# Nanobody design against a Bacillota glutaredoxin domain-containing protein

The site on this glutaredoxin domain-containing protein from Bacillota mixes acidic side chains with hydrophobic ones, spread over helices, strands and loops. A binder has to cover the nonpolar surface without burying charged groups that have no partner. The structures and binding effects described here all came from computation, not from measurement.

Target sequence: MKLIMYGTEICPDCVKAKEALMNSKDIELDYRNITDNTATLKEFLSYRDHDELFTQVKEDGRIGIPFFILEDGTKTLEISDFILLDTIEDDNTKNSCSIDGKGHC

Starting nanobody (VHH): QVQLQESGGGLVQAGGSLRLSCAASGSTVKLVRHGWYRQAPGKEREFVAGINIRSNTNYADSVKGRFTISRDNDTVYLQMNSLKPEDTAVYYCAARSAYNYSPGGGFAYWGQGTQVTVSS

Predicted starting complex, target first:
């Protein structure tokens, strides 16, 4: 599955998500680092500014990363919505991909 | 708004099987996570099984090897085999879209529940 991820190396949640995705055999990752250049940042902001997915993110004062776009166009902020839970080796019934559930990004 | 409806509950003898279904209606929003929960009288609601948009699954330890969650588009199933009296509960279907994200990973939509009774 081809997957777009917007994130940055200074975000711990993004680092963990990137590692999990690079270790998944079924994922072809197109990683877009929003701190590499303004063009990539503007791409991310065009989603963040207009998509209802980010309504709560903006109210909470968060950036909204990591942000994922699946091959079928599905957008999500949660890696557990599409990644194999067993490959992350997190079989906690609460949240299999959450770092702390209180993300600063 | 999304409405979830469970079906397939009933009375069954110990060692028997039931298949629960959960159908969604009333919205075009894509559901990305589904779960089955159960609540026995006097107990807290507990997690049973979950499934994501790519059909990755997880199970409570108490049902591993006996229950199987599956999905067909927006319909989710729970195949329950080798049923025991302690499986007696009201079973609830739960779901969320990507737009229902909340810290802590809660579900936004809940069904009315279906009774499963396992007699000895």
């Amino acid at each position: 599955m081809k997957l777009i991820m917007y994130g940055t190396e200074i975000c711990p949640d993004c680092v963990k998500a990137k590692e999990a995705l690079m270790n998944s055999k079924d994922i072809e990752l197109d990683y877009r680092n929003i701190t590499d250049n303004t063009a990539t940042l503007k791409e991310f902001l065009s989603y963040r500014d207009h998509d209802e997915l980010f309504t709560q993110v903006k109210e909470d004062g968060r950036i909204g990363i990591p942000f994922f776009i699946l091959e079928d166009g599905t957008k999500t902020l949660e890696i557990s919505d599409f990644i194999l839970l067993d490959t992350i080796e997190d079989d906690n019934t609460k949240n299999s991909c959450s770092i702390d559930g209180k993300g600063h990004c | 708004q999304v409405q979830l409806q469970e079906s397939g509950g009933g009375l069954v003898q110990a060692g028997g099987s039931l298949r629960l279904s959960c159908a969604a209606s009333g919205s075009t929003v894509k559901l990305v996570r589904h779960g089955w929960y159960r609540q026995a009288p006097g107990k807290e609601r507990e997690f049973v099984a979950g499934i994501n948009i790519r059909s990755n699954t997880n199970y409570a330890d108490s049902v591993k090897g006996r229950f199987t969650i599956s999905r067909d588009n927006d319909t989710v199933y729970l195949q329950m085999n080798s049923l025991k009296p302690e499986d007696t509960a009201v079973y609830y279907c739960a779901a969320r879209s990507a737009y229902n994200y909340s810290p802590g990973g809660g579900f936004a939509y809940w069904g009315q529940g279906t009774q499963v009774t396992v007699s000895s």

Residues are numbered sequentially along each chain, not by an antibody scheme. All mutations were in the nanobody. Each mutant was made from, and compared with, the working design, meaning the best one up to that point.

## 1. Val32Ser + Arg33Thr

Val32Ser + Arg33Thr ranked worse than the starting design. Both CDR1 residues had rested against target Asp81, and Arg33 had also formed a salt bridge with it and a hydrogen bond to target Ser80. The mutant could not be placed reliably on the target. Short, neutral side chains cannot replace that charge pairing, a plausible cause, although the two mutations were not separated.

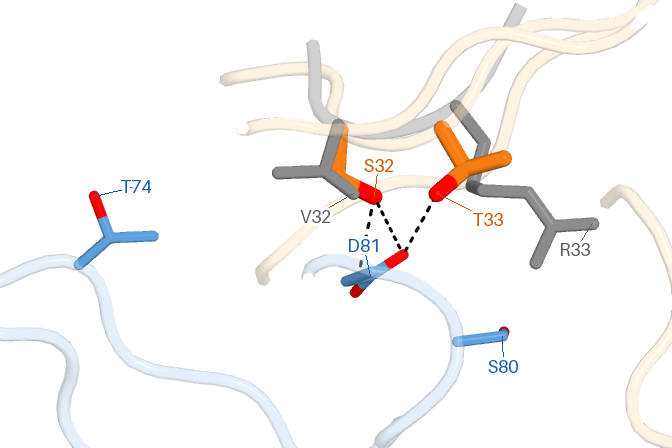
Arg33Thr and Val32Ser near target Thr74, Ser80 and Asp81, with old side chains gray, new ones orange and target residues blue. Dashes in these pictures mark polar contacts in a single prediction; the text follows the consensus of the predictions, so the two can differ.

## 2. Asn56Lys

Asn56Lys was predicted to be tolerated, ranking about level with the working design. In CDR2, Asn56 had lain against target Leu84. The lysine instead formed a salt bridge with target Asp26, and the binder shifted. An exposed ion pair may barely repay the cost of displacing water. The mutation was not adopted.

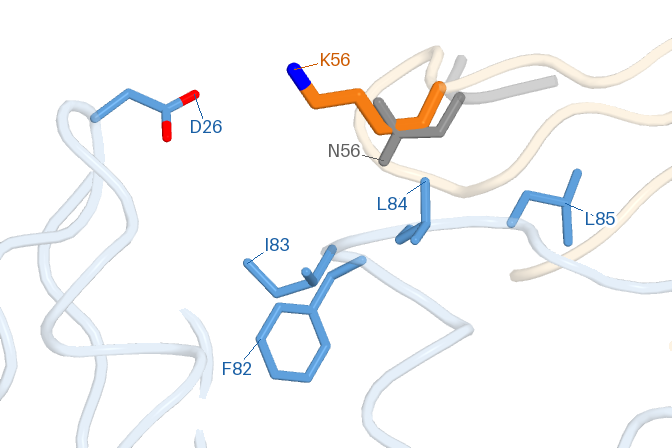
Asn56Lys with target Asp26, Phe82, Ile83, Leu84 and Leu85.

## 3. Tyr99Trp + Gly105Trp

With Tyr99Trp + Gly105Trp, the nanobody was less likely to bind, by the model. Tyr99 in CDR3 had hydrogen-bonded to target Asp51 and packed against target Glu52 and Leu53, while Gly105 had no lasting contact. No dependable pose emerged. Losing the tyrosine hydroxyl or crowding the loop with two indoles could each have been responsible.

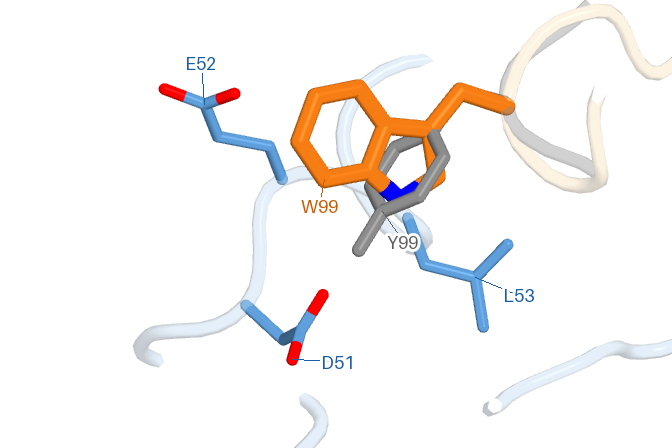
Tyr99Trp beside target Asp51, Glu52 and Leu53.

## 4. Val29Tyr

Val29Tyr ranked higher and became the working design. Val29 in CDR1 had made no consistent contact, whereas the tyrosine hydrogen-bonded to target Glu52. Its length and hydroxyl group suit a carboxylate that valine can neither reach nor bond with. The gain apparently outweighed the loss of a hydrogen bond between binder Lys30 and target Thr74.

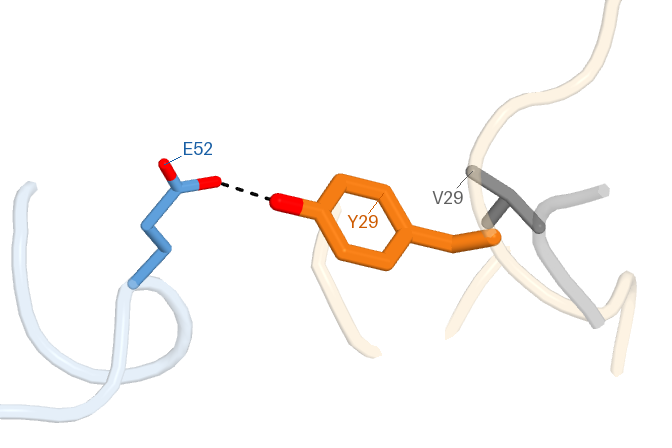
Val29Tyr and target Glu52.

## 5. Arg54Trp + Tyr101Gln

Arg54Trp + Tyr101Gln was predicted to be advantageous, and both mutations were carried forward. Arg54 in CDR2 had touched target Met1 and Phe82. Tryptophan kept those contacts and extended to target Leu3, Ile27, Leu70 and Ile83, a hydrophobic patch better matched to a broad ring than to a charged group.

In CDR3, Tyr101 had been lying against target Arg62, and the glutamine instead hydrogen-bonded to the backbone of target Leu53. Binder Asn52 and Asn56 also gained hydrogen bonds to the target Phe82 backbone. Either mutation, or both, could have supplied the improvement.

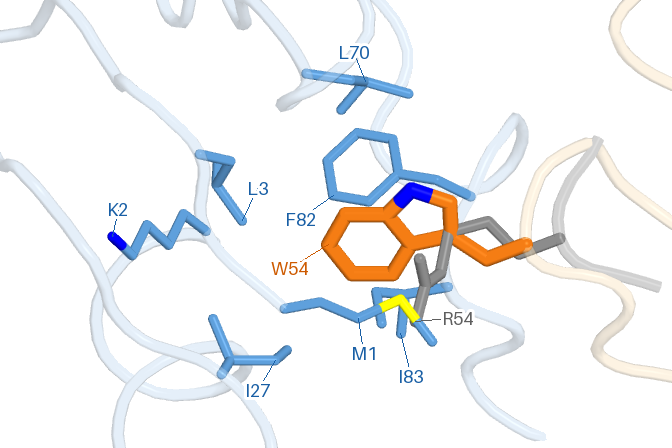
Arg54Trp among target Met1, Lys2, Leu3, Ile27, Leu70, Phe82 and Ile83.

## 6. Ile53Leu + Trp54Arg + Asn58Ile

The CDR2 mutant Ile53Leu + Trp54Arg + Asn58Ile ranked lower. Leu53 kept the main-chain hydrogen bond to target Asp81 but lost isoleucine's packing on target Thr74 and Phe82. Arg54 paired with target Asp26, yet retained only Met1 and Phe82 of the hydrophobic patch. Ile58 touched target Leu84, as asparagine had.

The binder moved, bringing its Gln101 against target Gln56, while its Asn52 and Asn56 lost their bonds to the target Phe82 backbone. The new salt bridge seemed a poor exchange for so much packing.

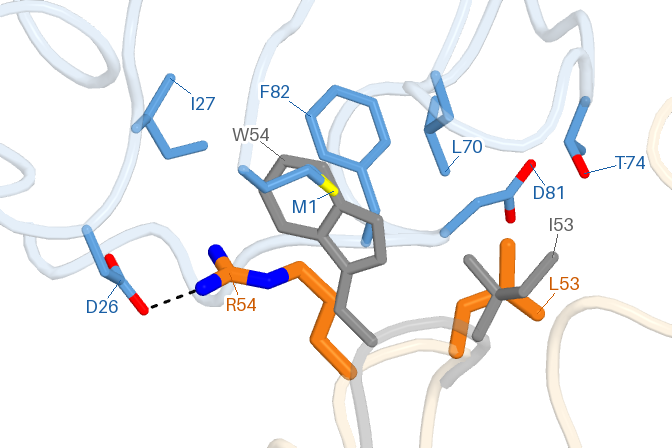
Trp54Arg and Ile53Leu with target Met1, Asp26, Ile27, Leu70, Thr74, Asp81 and Phe82.

## 7. Asn52His

Asn52His ranked far worse. The small amide of CDR2 Asn52 had hydrogen-bonded to the target backbone at Ser80 and Phe82. Histidine touched target Asp81 and Leu84 but made neither bond. The pose shifted, and binder Trp54 lost target Leu3 and Ile83. The ring probably could not reproduce the amide's bonding geometry in this close space.

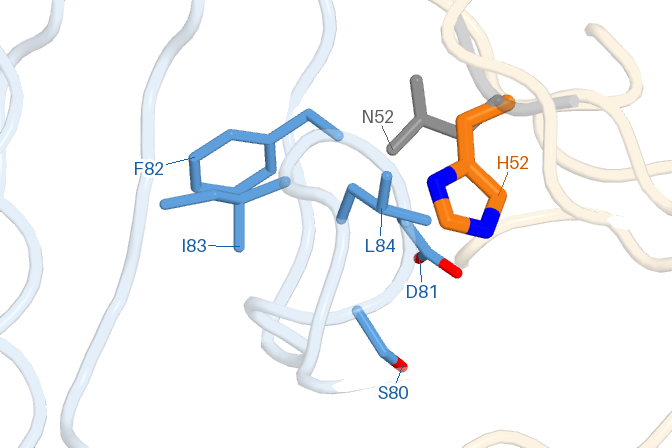
Asn52His beside target Ser80, Asp81, Phe82, Ile83 and Leu84.

## 8. Asn58Thr + Arg96Glu

Asn58Thr + Arg96Glu was predicted to be severely damaging, and the modelled complex was too uncertain to interpret. Asn58 had touched target Leu84, and Arg96 in CDR3 had formed a salt bridge with target Asp81. Putting a negative charge opposite that aspartate was the likelier cause, though the threonine was not tested alone.

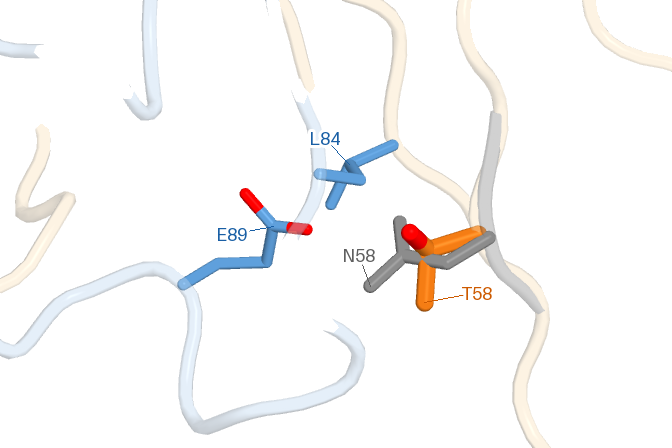
Asn58Thr near target Leu84 and Glu89, with the mutant laid onto the earlier design's pose.

## 9. His34Met + Asn56Lys + Asn58Trp

His34Met + Asn56Lys + Asn58Trp was more likely to bind, by the model, and became the working design. Position 34 in CDR1 made no steady target contact before or after. Lys56 and Trp58 both packed on target Leu84, as the asparagines had. Positions 52 and 56 of the binder lost their hydrogen bonds to the target Phe82 backbone, and binder Trp54 lost target Leu3.

These contacts did not explain the gain. Tryptophan may have covered the leucine more fully, or methionine may have helped the nanobody's own packing.

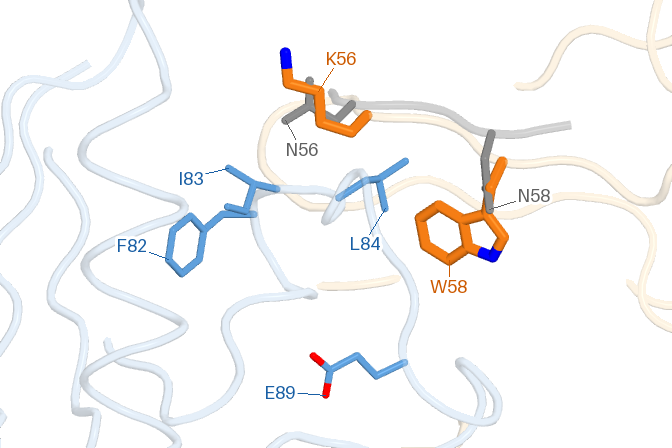
Asn56Lys and Asn58Trp with target Phe82, Ile83, Leu84 and Glu89.

## 10. Gln101Gly

Gln101Gly ranked much lower and gave no trustworthy pose. It removed the side chain that had hydrogen-bonded to the backbone of target Leu53. Glycine also makes a loop more flexible, so CDR3 may have lost both a point of attachment and some of its shape.

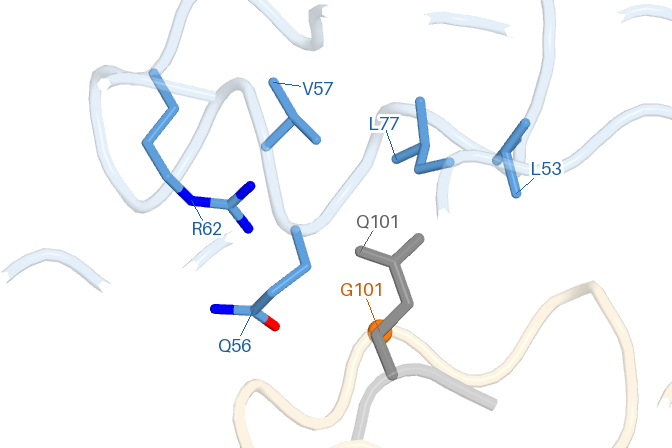
Gln101Gly near target Leu53, Gln56, Val57, Arg62 and Leu77, with the mutant laid onto the earlier design's pose.

## 11. Ser55Asp + Ser97Thr + Gln101Gly

Ser55Asp + Ser97Thr + Gln101Gly was far less likely to bind, by the model. Neither Ser55 in CDR2 nor Ser97 in CDR3 had been in regular contact with the target, and the bond from Gln101 to target Leu53 was again removed. The binder's placement was unresolved. Since Gln101Gly alone had given a similar result, the serine mutations showed only that they did not rescue it.

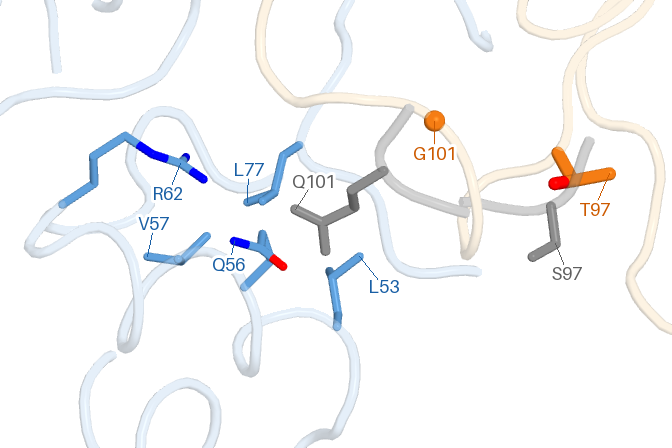
Gln101Gly and Ser97Thr with target Leu53, Gln56, Val57, Arg62 and Leu77.

## 12. Arg33Thr + Asn52Lys

For Arg33Thr + Asn52Lys, the prediction was strongly damaging. Thr33 only grazed target Asp81, giving up arginine's salt bridge and its hydrogen bond to target Ser80. Asn52 had by then been bonding to the target backbone at Ser80 and Ile83. Lysine kept only the Ser80 bond, while lying along target Asp81 through Leu84.

Binder Ile53 lost its main-chain bond to target Asp81, and Trp54 lost target Ile83, suggesting that the longer side chain had displaced CDR2. A new salt bridge from binder Lys56 to target Asp26 did not compensate.

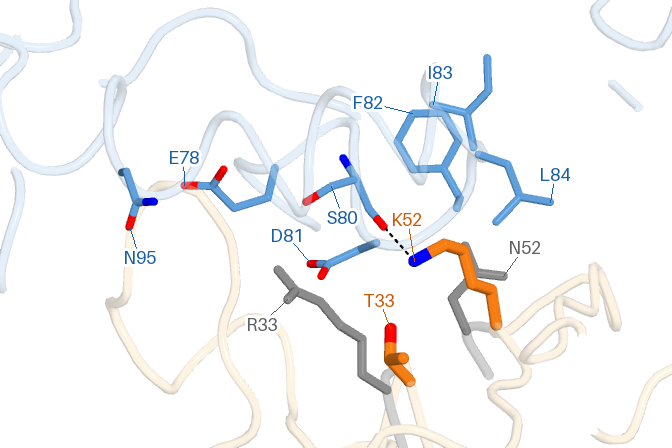
Asn52Lys and Arg33Thr with target Glu78, Ser80, Asp81, Phe82, Ile83 and Leu84.

## 13. Trp54Leu + Trp58Lys + Gln101Gly

Trp54Leu + Trp58Lys + Gln101Gly ranked worse. Leu54 reached target Met1 and Phe82 but not Ile27, Leu70 or Ile83, which suggested that hydrophobicity without size was not enough. Lys58 stayed on target Leu84, and Gly101 had no stable contact.

In a shifted pose, binder Arg33 packed on target Asp81 and Lys56 paired with target Asp26. The contacts left it unclear why this mutant suffered less than Gln101Gly alone.

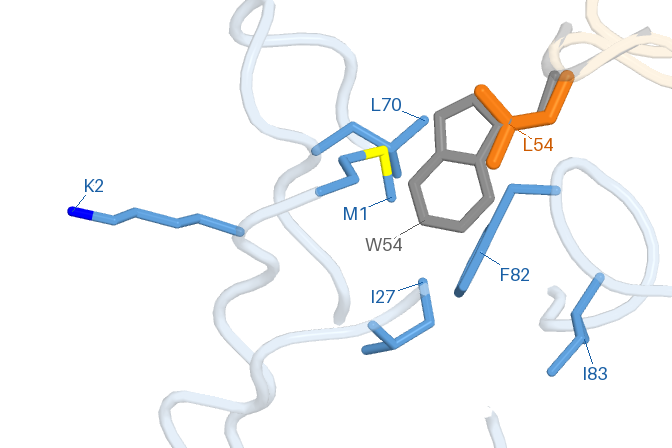
Trp54Leu among target Met1, Lys2, Ile27, Leu70, Phe82 and Ile83.

## 14. Arg33Thr + Trp54Met

Arg33Thr + Trp54Met was predicted to be damaging. Thr33 hydrogen-bonded to target Asp81, but the salt bridge and the contacts with target Ser80 were gone. Met54, like leucine and arginine, covered only Met1 and Phe82 of the target's hydrophobic patch. Binder Lys56 again paired with target Asp26. The milder penalty than in mutant 12 hinted that Asn52Lys had contributed substantially there.

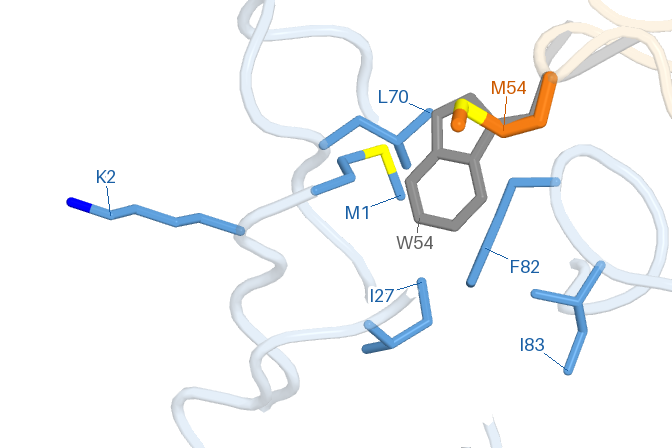
Trp54Met among target Met1, Lys2, Ile27, Leu70, Phe82 and Ile83.

## 15. Ile53Leu

On its own, Ile53Leu ranked lower. Isoleucine had fitted against target Leu70, Thr74 and Phe82. Leucine held on to Thr74 and the main-chain bond to target Asp81, but lost both hydrophobic partners. The two side chains are isomers, so shape was the probable cause, with isoleucine's branch next to the backbone filling this space better.

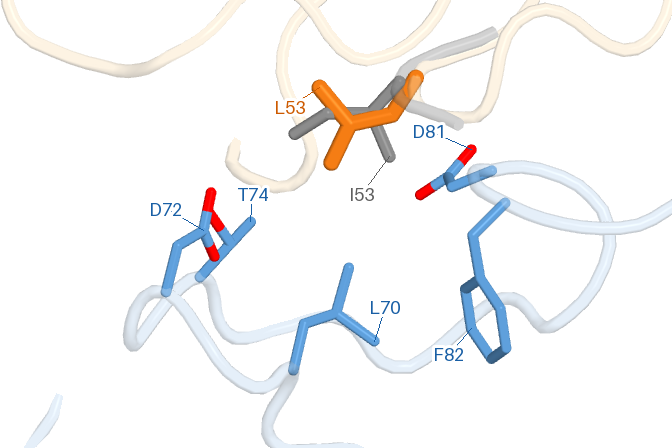
Ile53Leu with target Leu70, Asp72, Thr74, Asp81 and Phe82.

## 16. Tyr29Lys + Arg33Leu + Ala98Gly

Tyr29Lys + Arg33Leu + Ala98Gly left the nanobody much less likely to bind, by the model, and without a credible pose. Tyr29 had bonded to target Glu52, Arg33 to target Ser80 and Asp81, and Ala98 in CDR3 had rested on target Thr76. Lysine could in principle pair with the glutamate, but leucine offers an aspartate no polar partner and glycine lacks alanine's methyl group. Their separate costs were unknown.

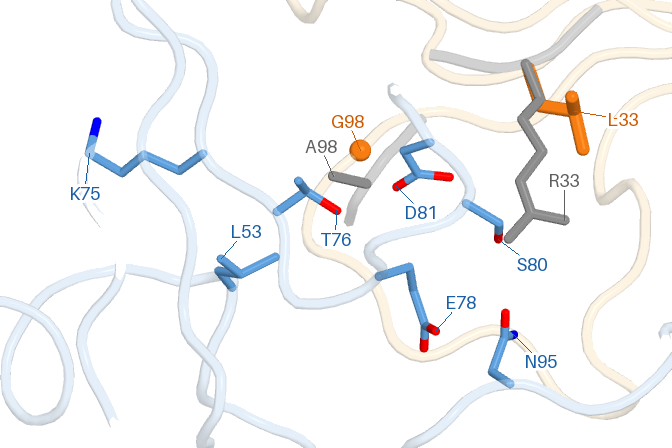
Arg33Leu and Ala98Gly near target Thr76, Glu78, Ser80 and Asp81, with the mutant laid onto the earlier design's pose.

## 17. Asn52Ile + Lys56Val + Tyr99Trp

Asn52Ile + Lys56Val + Tyr99Trp ranked far lower, and its position on the target was uncertain. Isoleucine cannot make Asn52's side-chain hydrogen bonds to the target backbone, valine shortened the side chain that had lain on target Leu84, and tryptophan removed the hydroxyl suited to target Asp51. The result matched earlier losses involving positions 52 and 99 without singling out either.

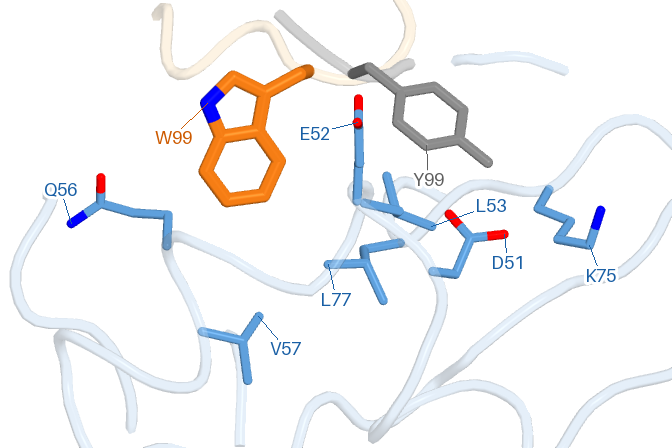
Tyr99Trp near target Asp51, Glu52, Leu53, Gln56 and Val57.

## The final design

Mutant 9 was the best overall and ranked far better than the start, with a moderately confident predicted interface. It carried Val29Tyr + His34Met + Arg54Trp + Asn56Lys + Asn58Trp + Tyr101Gln.

Final sequence: QVQLQESGGGLVQAGGSLRLSCAASGSTYKLVRMGWYRQAPGKEREFVAGINIWSKTWYADSVKGRFTISRDNDTVYLQMNSLKPEDTAVYYCAARSAYNQSPGGGFAYWGQGTQVTVSS

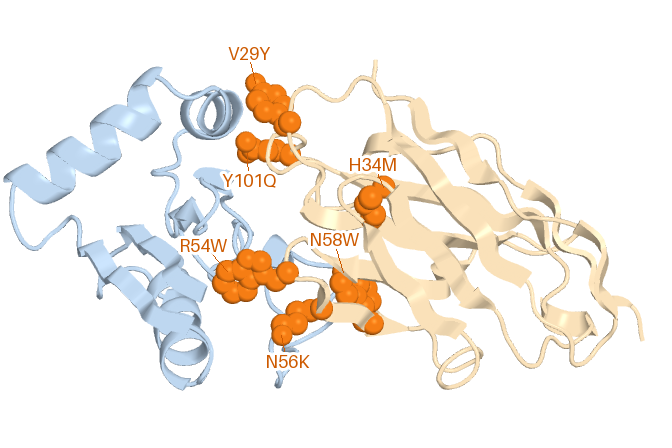
The final complex, with the target pale blue, the binder pale orange and side chains that differ from the start as orange spheres.

## What this target wants from a binder

The predictions favored a close CDR2 fit along target Ser80 to Leu84. That meant a small amide at binder position 52 to bond with the target backbone, isoleucine at 53 against target Leu70, Thr74 and Phe82, and tryptophan at 54 across target Met1, Ile27, Leu70, Phe82 and Ile83. Lys56 and Trp58 covered target Leu84, with weaker evidence that those particular side chains mattered.

Around this core, the favored designs gave the target's acids partners: Arg33 and Arg96 for target Asp81, Lys30 for Asp72, Tyr29 for Glu52 and Tyr99 for Asp51. Binder Gln101 added a hydrogen bond to the target Leu53 backbone. Single mutations supported Tyr29, Asn52, Ile53 and Gln101. Positions 33, 54, 58, 96 and 99 were only changed in combination, and Lys30 was never changed.

The predictions argued against larger side chains at 52, leucine at 53, anything narrower than tryptophan at 54, tryptophan at 99, glycine at 101, and removing or reversing the positive charges facing target Asp81. A salt bridge to target Asp26 appeared repeatedly, but never in a mutant that ranked higher.